The target is a PDZ/DHR/GLGF domain protein from Ancylostoma.

Target sequence: MSYETISVRMNRSDPSIRWGFTLRQQGNRIVVATVDRDSLSDKAGMKSGDEVDTVCGRNAVNMSVNEANSIVDSSYQEVHFNLRRWALSQLFRAETN

Starting nanobody binder, numbered sequentially rather than by an antibody scheme: QVQLQESGGGLVQAGGSLRLSCAASGTTFGIFLMGWYRQAPGKERELVAGIVGEDITLYADSVKSRFTISRDNAKNTVYLQMNSLKPEDTAVYYCAAKTYSNPRRLYWGQGTQVTVSS

The two are predicted to dock like this:
Amino acid sequence: MSYETISVRMNRSDPSIRWGFTLRQQGNRIVVATVDRDSLSDKAGMKSGDEVDTVCGRNAVNMSVNEANSIVDSSYQEVHFNLRRWALSQLFRAETN
Amino acid sequence: QVQLQESGGGLVQAGGSLRLSCAASGTTFGIFLMGWYRQAPGKERELVAGIVGEDITLYADSVKSRFTISRDNAKNTVYLQMNSLKPEDTAVYYCAAKTYSNPRRLYWGQGTQVTVSS
């Protein structure tokens, strides 16, 4: 099983400009659920399915999505993420259990 | 419990087109990904096309450029446009999905038969 680590950083001049992503809880991890086309997050290379390892320097493993959203919402001009991106074929495998 | 309903299968001549649809219902936590798999007689079930979010797609090599997966996120519905169909595309096509709440398990539809005659 393999993944790549992706670092994204995005800036905005005004808090009224939306970043263009949403986050969802996935067990003890947070995942990028949507990325709006042509948004700051799209241009920064964020993609749906990315797992969040850090949000603005904070470890996101075992973090609630509400806390992650709070960190993002309190950021005015800059957010940064370290993301884990699995190979797409891995995402579509069924787990036997 | 997630329920998946396929439609759009049938009999078509080689070179023809079909459009499959699959609607998901029964989830309170949303659909993480959706895909189409197929199984021909005597063969293992294989991924044909998958989609994460609105536009992150994966295709089997055998169907690239001929098939297009798309998703209507507002309706939790996925589509498979199948063009330039060949007899080797004959199979039962299954819709599948993973939810955010259970991201390791594929939920399956009942399947829809696609038969491509020469």

All structures and binding outcomes here are computer predictions, not measurements.

Problem: After p.Gly53Ile in CDR2, is the binder predicted to bind more or less avidly than the reference (the best design so far, initially the starting one)?

Solution: Far less avidly, so the mutation is discarded. Gly53 lightly brushes the target's Ala33 and Ser48, whereas the isoleucine variant has no reliable pose. A branched side chain probably cannot fit where glycine has only a hydrogen.

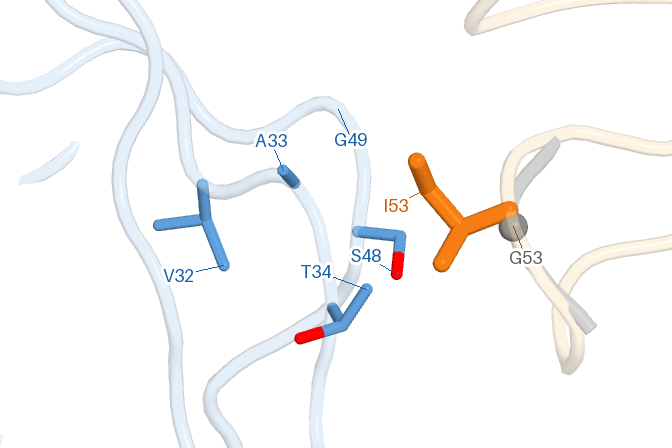
p.Gly53Ile laid onto the reference pose near Ala33, Thr34 and Ser48, with the old side chain gray, the new one orange and target residues blue. These views use one predicted model apiece and draw its polar contacts as dashes; the text counts only contacts that most of the models share.

Problem: Does p.Leu33Met in CDR1 improve predicted recognition of the target?

Solution: No, recognition worsens, and Leu33 stays. Both side chains pack against Leu91 and Phe92 in a target helix, so the contacts do not explain the loss. Branched leucine may fit this hydrophobic surface better than flexible methionine.

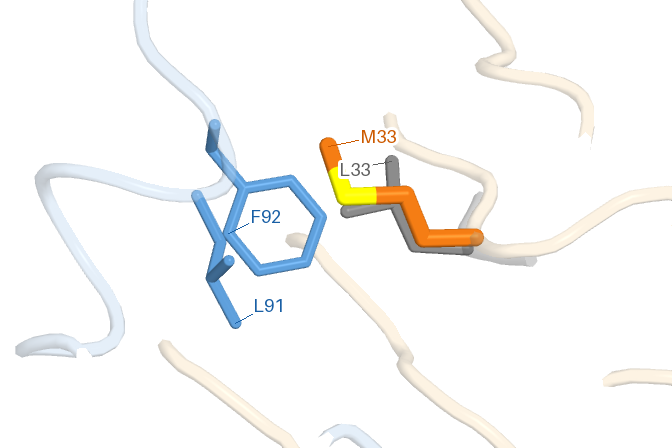
p.Leu33Met beside the target's Leu91 and Phe92.

Problem: How does p.Ile56Thr in CDR2 affect predicted recognition?

Solution: Recognition looks essentially the same, and the reference stands. Threonine rests against the target's Leu88 as isoleucine does, suggesting that a smaller, more polar residue suffices for this contact.

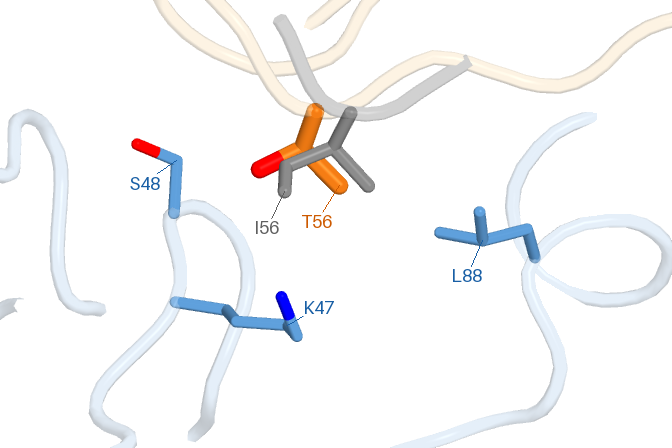
p.Ile56Thr with the target's Lys47, Ser48 and Leu88.

Problem: Is the target predicted to be bound less tightly after p.Glu54Asn in CDR2?

Solution: No, more tightly, and this variant becomes the reference. Glu54 has no stable contact, whereas Asn54 packs against the target's Thr34 and hydrogen-bonds to Ser48 and the backbone of Val35. The binder's Asp55 also gains a hydrogen bond to Ser48, and its Ile56 packs against that serine, although its Leu58 loses the target's Ser89. A short, neutral amide that can both donate and accept hydrogen bonds seems to suit this polar patch.

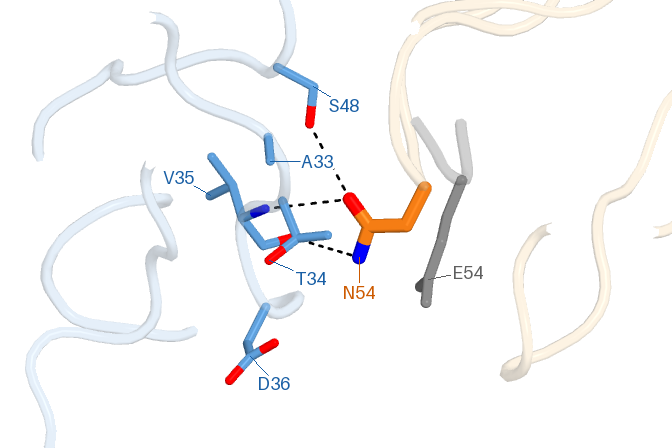
p.Glu54Asn with the target's Thr34, Val35, Asp36 and Ser48.

Problem: Does p.Leu106Gly in CDR3 reduce the binder's predicted affinity?

Solution: Yes, sharply, so Leu106 is retained. Leucine packs against the target's Ala94, while glycine makes no lasting contact, and the pose shifts. The binder's Tyr100 picks up the target's Gln26 and Glu51, but its Phe32, Asn54 and Asp55 lose their respective contacts with Leu91, Thr34 and Ser48. Leu106 may therefore help seat the whole binder.

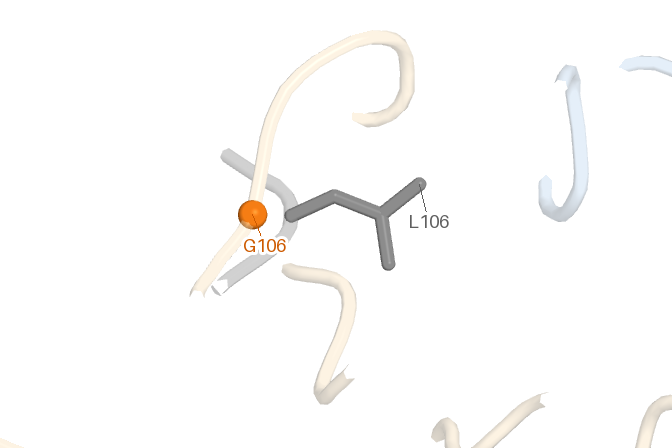
p.Leu106Gly with the old binder laid onto the new pose and no target residue close enough to draw.

Problem: Is the CDR1 variant p.Leu33Ala predicted to be a poorer binder than the reference?

Solution: Yes, much poorer, and it is set aside. Alanine keeps leucine's contact with the target's Phe92 but loses Leu91. A lone methyl group is probably too short to span this hydrophobic patch.

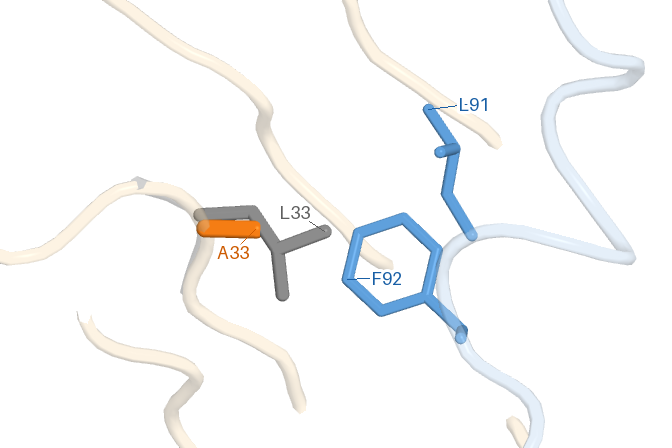
p.Leu33Ala next to the target's Leu91 and Phe92.

Problem: After p.Phe29Ser in CDR1, does the modelled binder bind more or less avidly?

Solution: More avidly, it seems, making this the new reference. Phe29 only grazes the target's Arg24, while Ser29 hydrogen-bonds to it through the binder's backbone. The starting design has that bond even with phenylalanine, so serine may simply help the loop settle back into position.

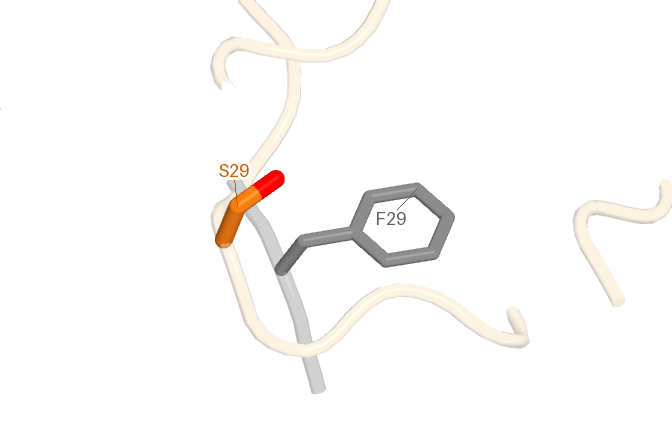
p.Phe29Ser, with no target residue near enough to be shown.

Problem: Does p.Gly50Arg in CDR2 confer better predicted recognition?

Solution: No, recognition becomes far worse, and Gly50 stays. Glycine makes only glancing contact with the target's Phe92, and with arginine no dependable pose emerges. A long, charged side chain probably crowds the place where the aromatic ring sits.

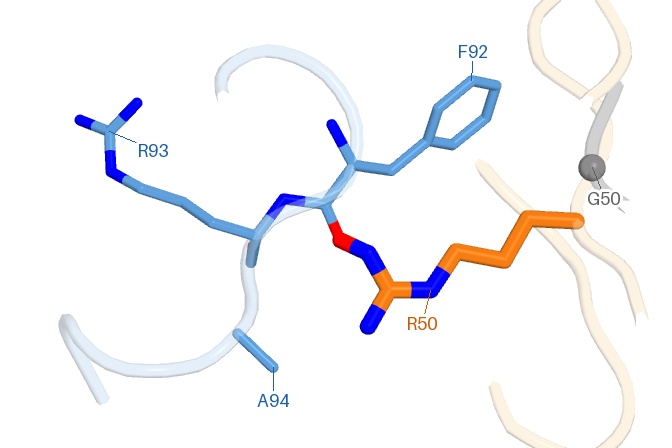
p.Gly50Arg with the target's Phe92, Arg93 and Ala94.

Problem: What does p.Arg104Asn in CDR3 do to predicted recognition?

Solution: It makes essentially no difference, so the reference is unchanged. Arg104 packs against the target's Glu95, which asparagine scarcely reaches. Despite their opposite charges, the arginine and glutamate apparently gain little from being paired.

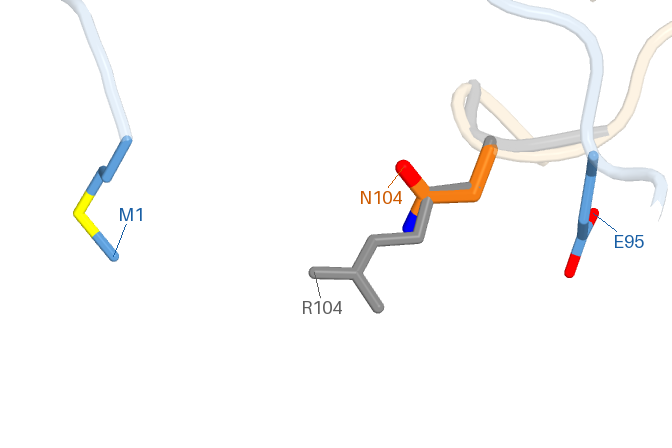
p.Arg104Asn with the target's Met1 and Glu95.

Problem: Is the target expected to be bound less tightly after p.Gly53Leu in CDR2?

Solution: Yes, far less tightly, and the mutation is dropped. Glycine's faint contact with the target's Ala33 and Ser48 again gives way to an unreliable pose. Leucine branches farther from the backbone than isoleucine, so their shared result suggests a lack of room, or a loop shape that needs glycine.

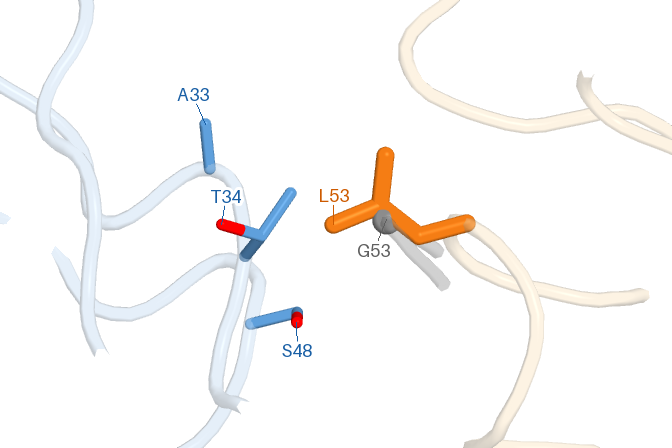
p.Gly53Leu near the target's Ala33, Thr34 and Ser48.

Problem: Does p.Ile56Asn in CDR2 lower predicted affinity for the target?

Solution: No, affinity seems to increase, and the variant takes over as the reference. Ile56 now packs against the target's Lys47, Ser48 and Leu88. Asparagine keeps Lys47 and Leu88 and hydrogen-bonds to the backbone of Ser48. The binder's Asp55 gains a bond to that backbone too, while its Phe32 loses the target's Gly49. The amide plausibly extends the polar network without giving up much packing.

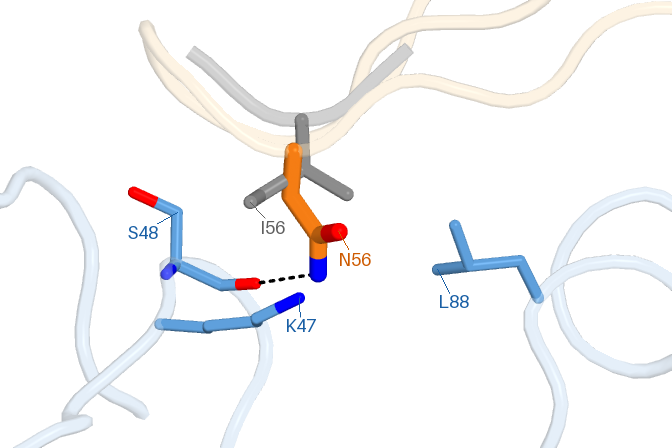
p.Ile56Asn beside the target's Lys47, Ser48 and Leu88.

Problem: Is the CDR1 variant p.Leu33Pro a poorer predicted binder than the reference?

Solution: Yes, far poorer, so leucine remains. Like alanine, proline holds on to the target's Phe92 but loses Leu91. It probably lacks leucine's reach, and its ring may also strain the binder's backbone.

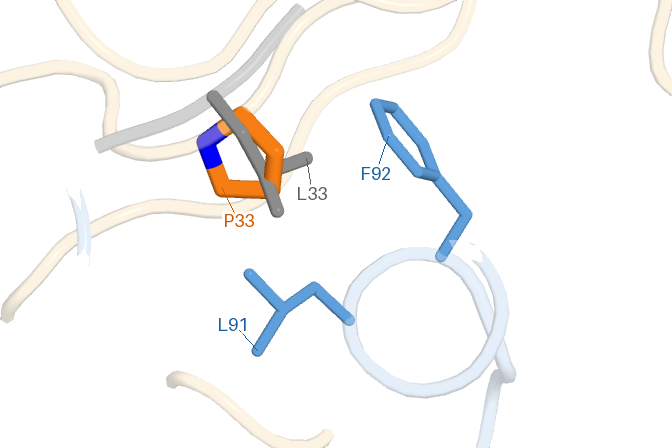
p.Leu33Pro with the target's Leu91 and Phe92.

Problem: After p.Tyr100Gly in CDR3, is the binder expected to bind more or less avidly?

Solution: Much less avidly, and Tyr100 is kept. Tyrosine lies against Arg24 and Val31 on the target's strands, whereas glycine merely skims Gln26. The binder's Asp55 also loses its bond to the target's Ser48 backbone. The broad ring likely covers a surface that glycine leaves bare.

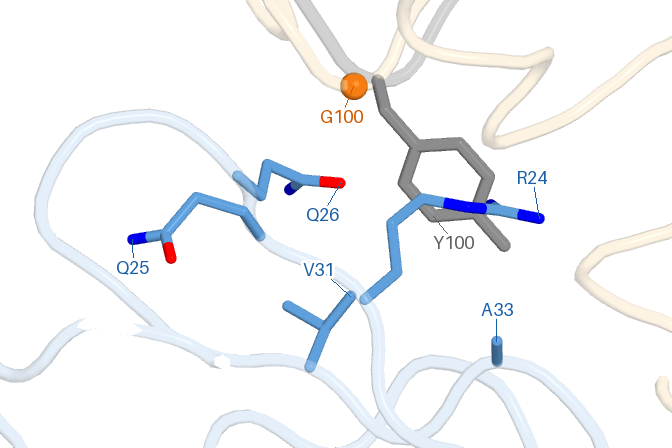
p.Tyr100Gly with the target's Arg24, Gln26, Val31 and Ala33.

Problem: Does p.Arg104Pro in CDR3 improve modelled recognition?

Solution: No, recognition worsens, and the mutation is not kept. In this reference, Arg104 packs against the target's Glu95 and shares a backbone-to-backbone hydrogen bond with it. Proline, which has no backbone NH, loses these contacts and just brushes Gln26. The binder's Pro103 loses Gln26, while its Asn102 and Phe32 gain the target's Gly27 and Gly49, respectively. Since asparagine is tolerated with little Glu95 contact, altered loop geometry is the likelier cause.

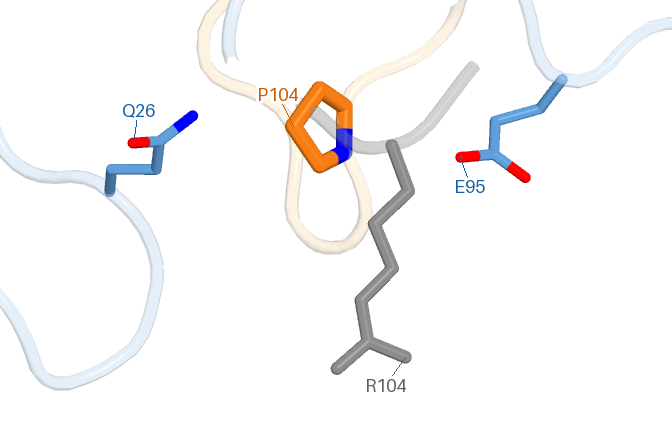
p.Arg104Pro with the target's Gln26 and Glu95.

Problem: What effect is p.Arg104His in CDR3 predicted to have on recognition?

Solution: Recognition looks about the same, and the reference stands. Histidine preserves arginine's packing and backbone hydrogen bond with the target's Glu95. As with asparagine, a full positive charge appears unnecessary.

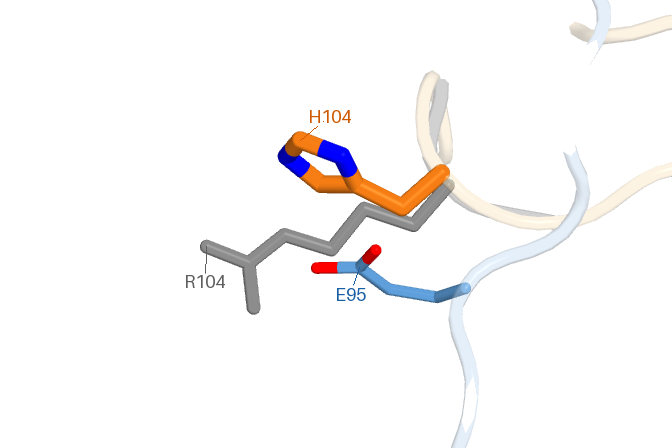
p.Arg104His next to the target's Glu95.

Problem: Will the modelled target be bound less tightly after p.Lys98Arg in CDR3?

Solution: No, about equally tightly, so Lys98 stays. Either side chain hydrogen-bonds to the backbone of the target's Leu91 and Arg93. The binder's Trp108 gains the target's Ala94, while its Phe32 loses Leu91. Both long, positive donors seem to suit the backbone carbonyls at this helix end.

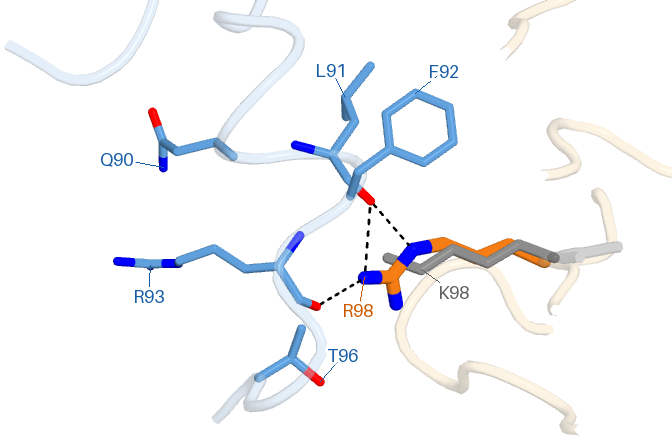
p.Lys98Arg with the target's Leu91, Phe92 and Arg93.

Problem: Does p.Gly50Glu in CDR2 reduce predicted affinity?

Solution: Yes, greatly, and it is discarded. Glycine sits just within reach of the target's Phe92, while the glutamate variant cannot be placed with confidence. Arginine does the same with the opposite charge, which points to bulk, or any buried charge, as the difficulty.

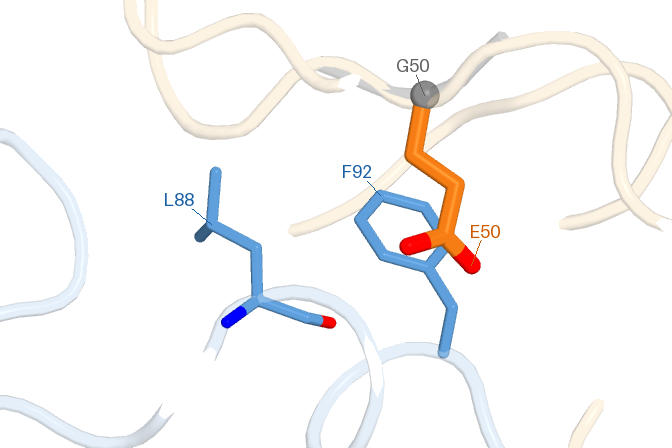
p.Gly50Glu laid onto the reference pose near the target's Leu88 and Phe92.

Problem: Is the CDR2 variant p.Leu58Thr expected to be a poorer binder than the reference?

Solution: No, a roughly equivalent one, and Leu58 is retained. Leucine packs against the target's Leu88 and Ser89, and threonine against Leu88 and Phe92. Trading one neighbor on the helix for another apparently costs little.

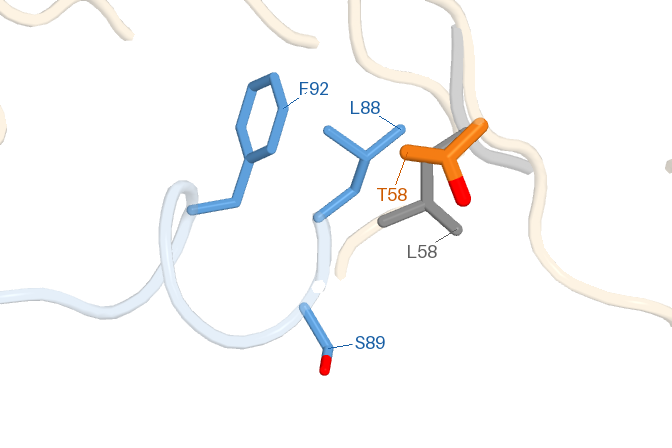
p.Leu58Thr with the target's Leu88, Ser89 and Phe92.

Problem: After p.Asn56Thr in CDR2, is the binder predicted to bind more or less avidly?

Solution: Less avidly, so Asn56 stays. Threonine keeps the hydrogen bond to the target's Ser48 backbone and the packing against Leu88, but loses Lys47. This agrees with threonine only matching isoleucine earlier. The bond alone seems insufficient, and asparagine's longer reach may let it bond and pack together.

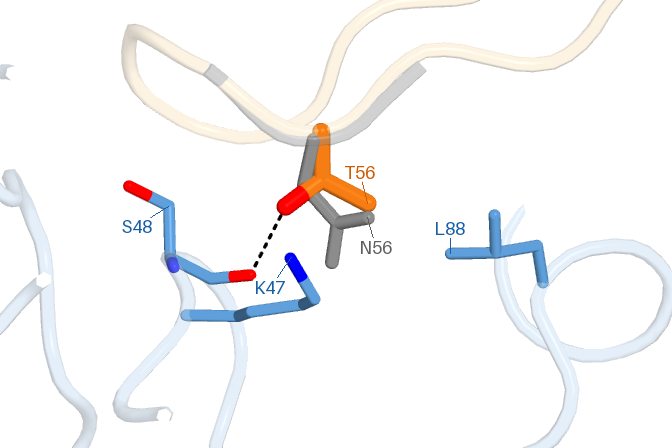
p.Asn56Thr beside the target's Lys47, Ser48 and Leu88.

The best design overall carries p.Phe29Ser, p.Glu54Asn and p.Ile56Asn. It has a confidently modelled interface and is predicted to bind far better than the starting nanobody.

Final sequence: QVQLQESGGGLVQAGGSLRLSCAASGTTSGIFLMGWYRQAPGKERELVAGIVGNDNTLYADSVKSRFTISRDNAKNTVYLQMNSLKPEDTAVYYCAAKTYSNPRRLYWGQGTQVTVSS

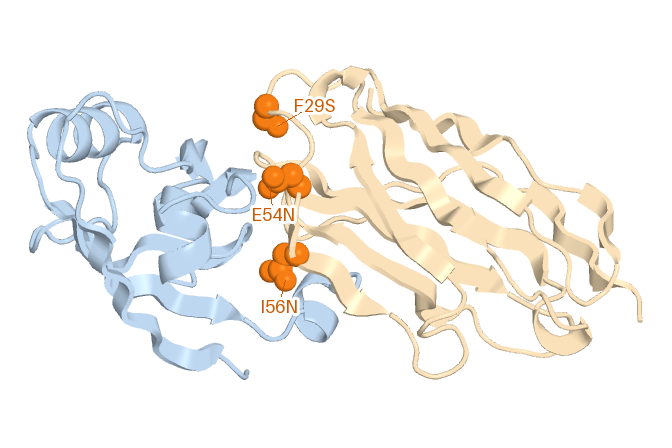
The whole final complex, with the target pale blue, the binder pale orange and side chains that differ from the start as orange spheres.

For this target, the predictions favor hydrophobic packing on the helical residues Leu91 and Phe92. Leucine suits binder position 33 better than methionine, alanine or proline. The binder's Phe32, Leu47 and Val52 also pack here, and its Tyr37 bonds to the Phe92 backbone, though no trial varies these residues. On the target's strands, the predictions favor the large ring of binder Tyr100 over Arg24 and Val31, and the small Ser29, whose backbone bonds to Arg24. Near the target's Ala94, they favor keeping binder Leu106.

Around the target's Thr34, Val35 and Ser48, the preference is for short hydrogen-bonding side chains, with asparagine at binder positions 54 and 56 flanking Asp55. Other binder positions allow more freedom: lysine or arginine at 98, leucine or threonine at 58, and arginine, histidine or asparagine at 104. The predictions argue against proline at 104, against stripping Tyr100 or Leu106 down to glycine, and against large side chains in place of Gly50 or Gly53, whose light contacts are apparently no sign of spare room.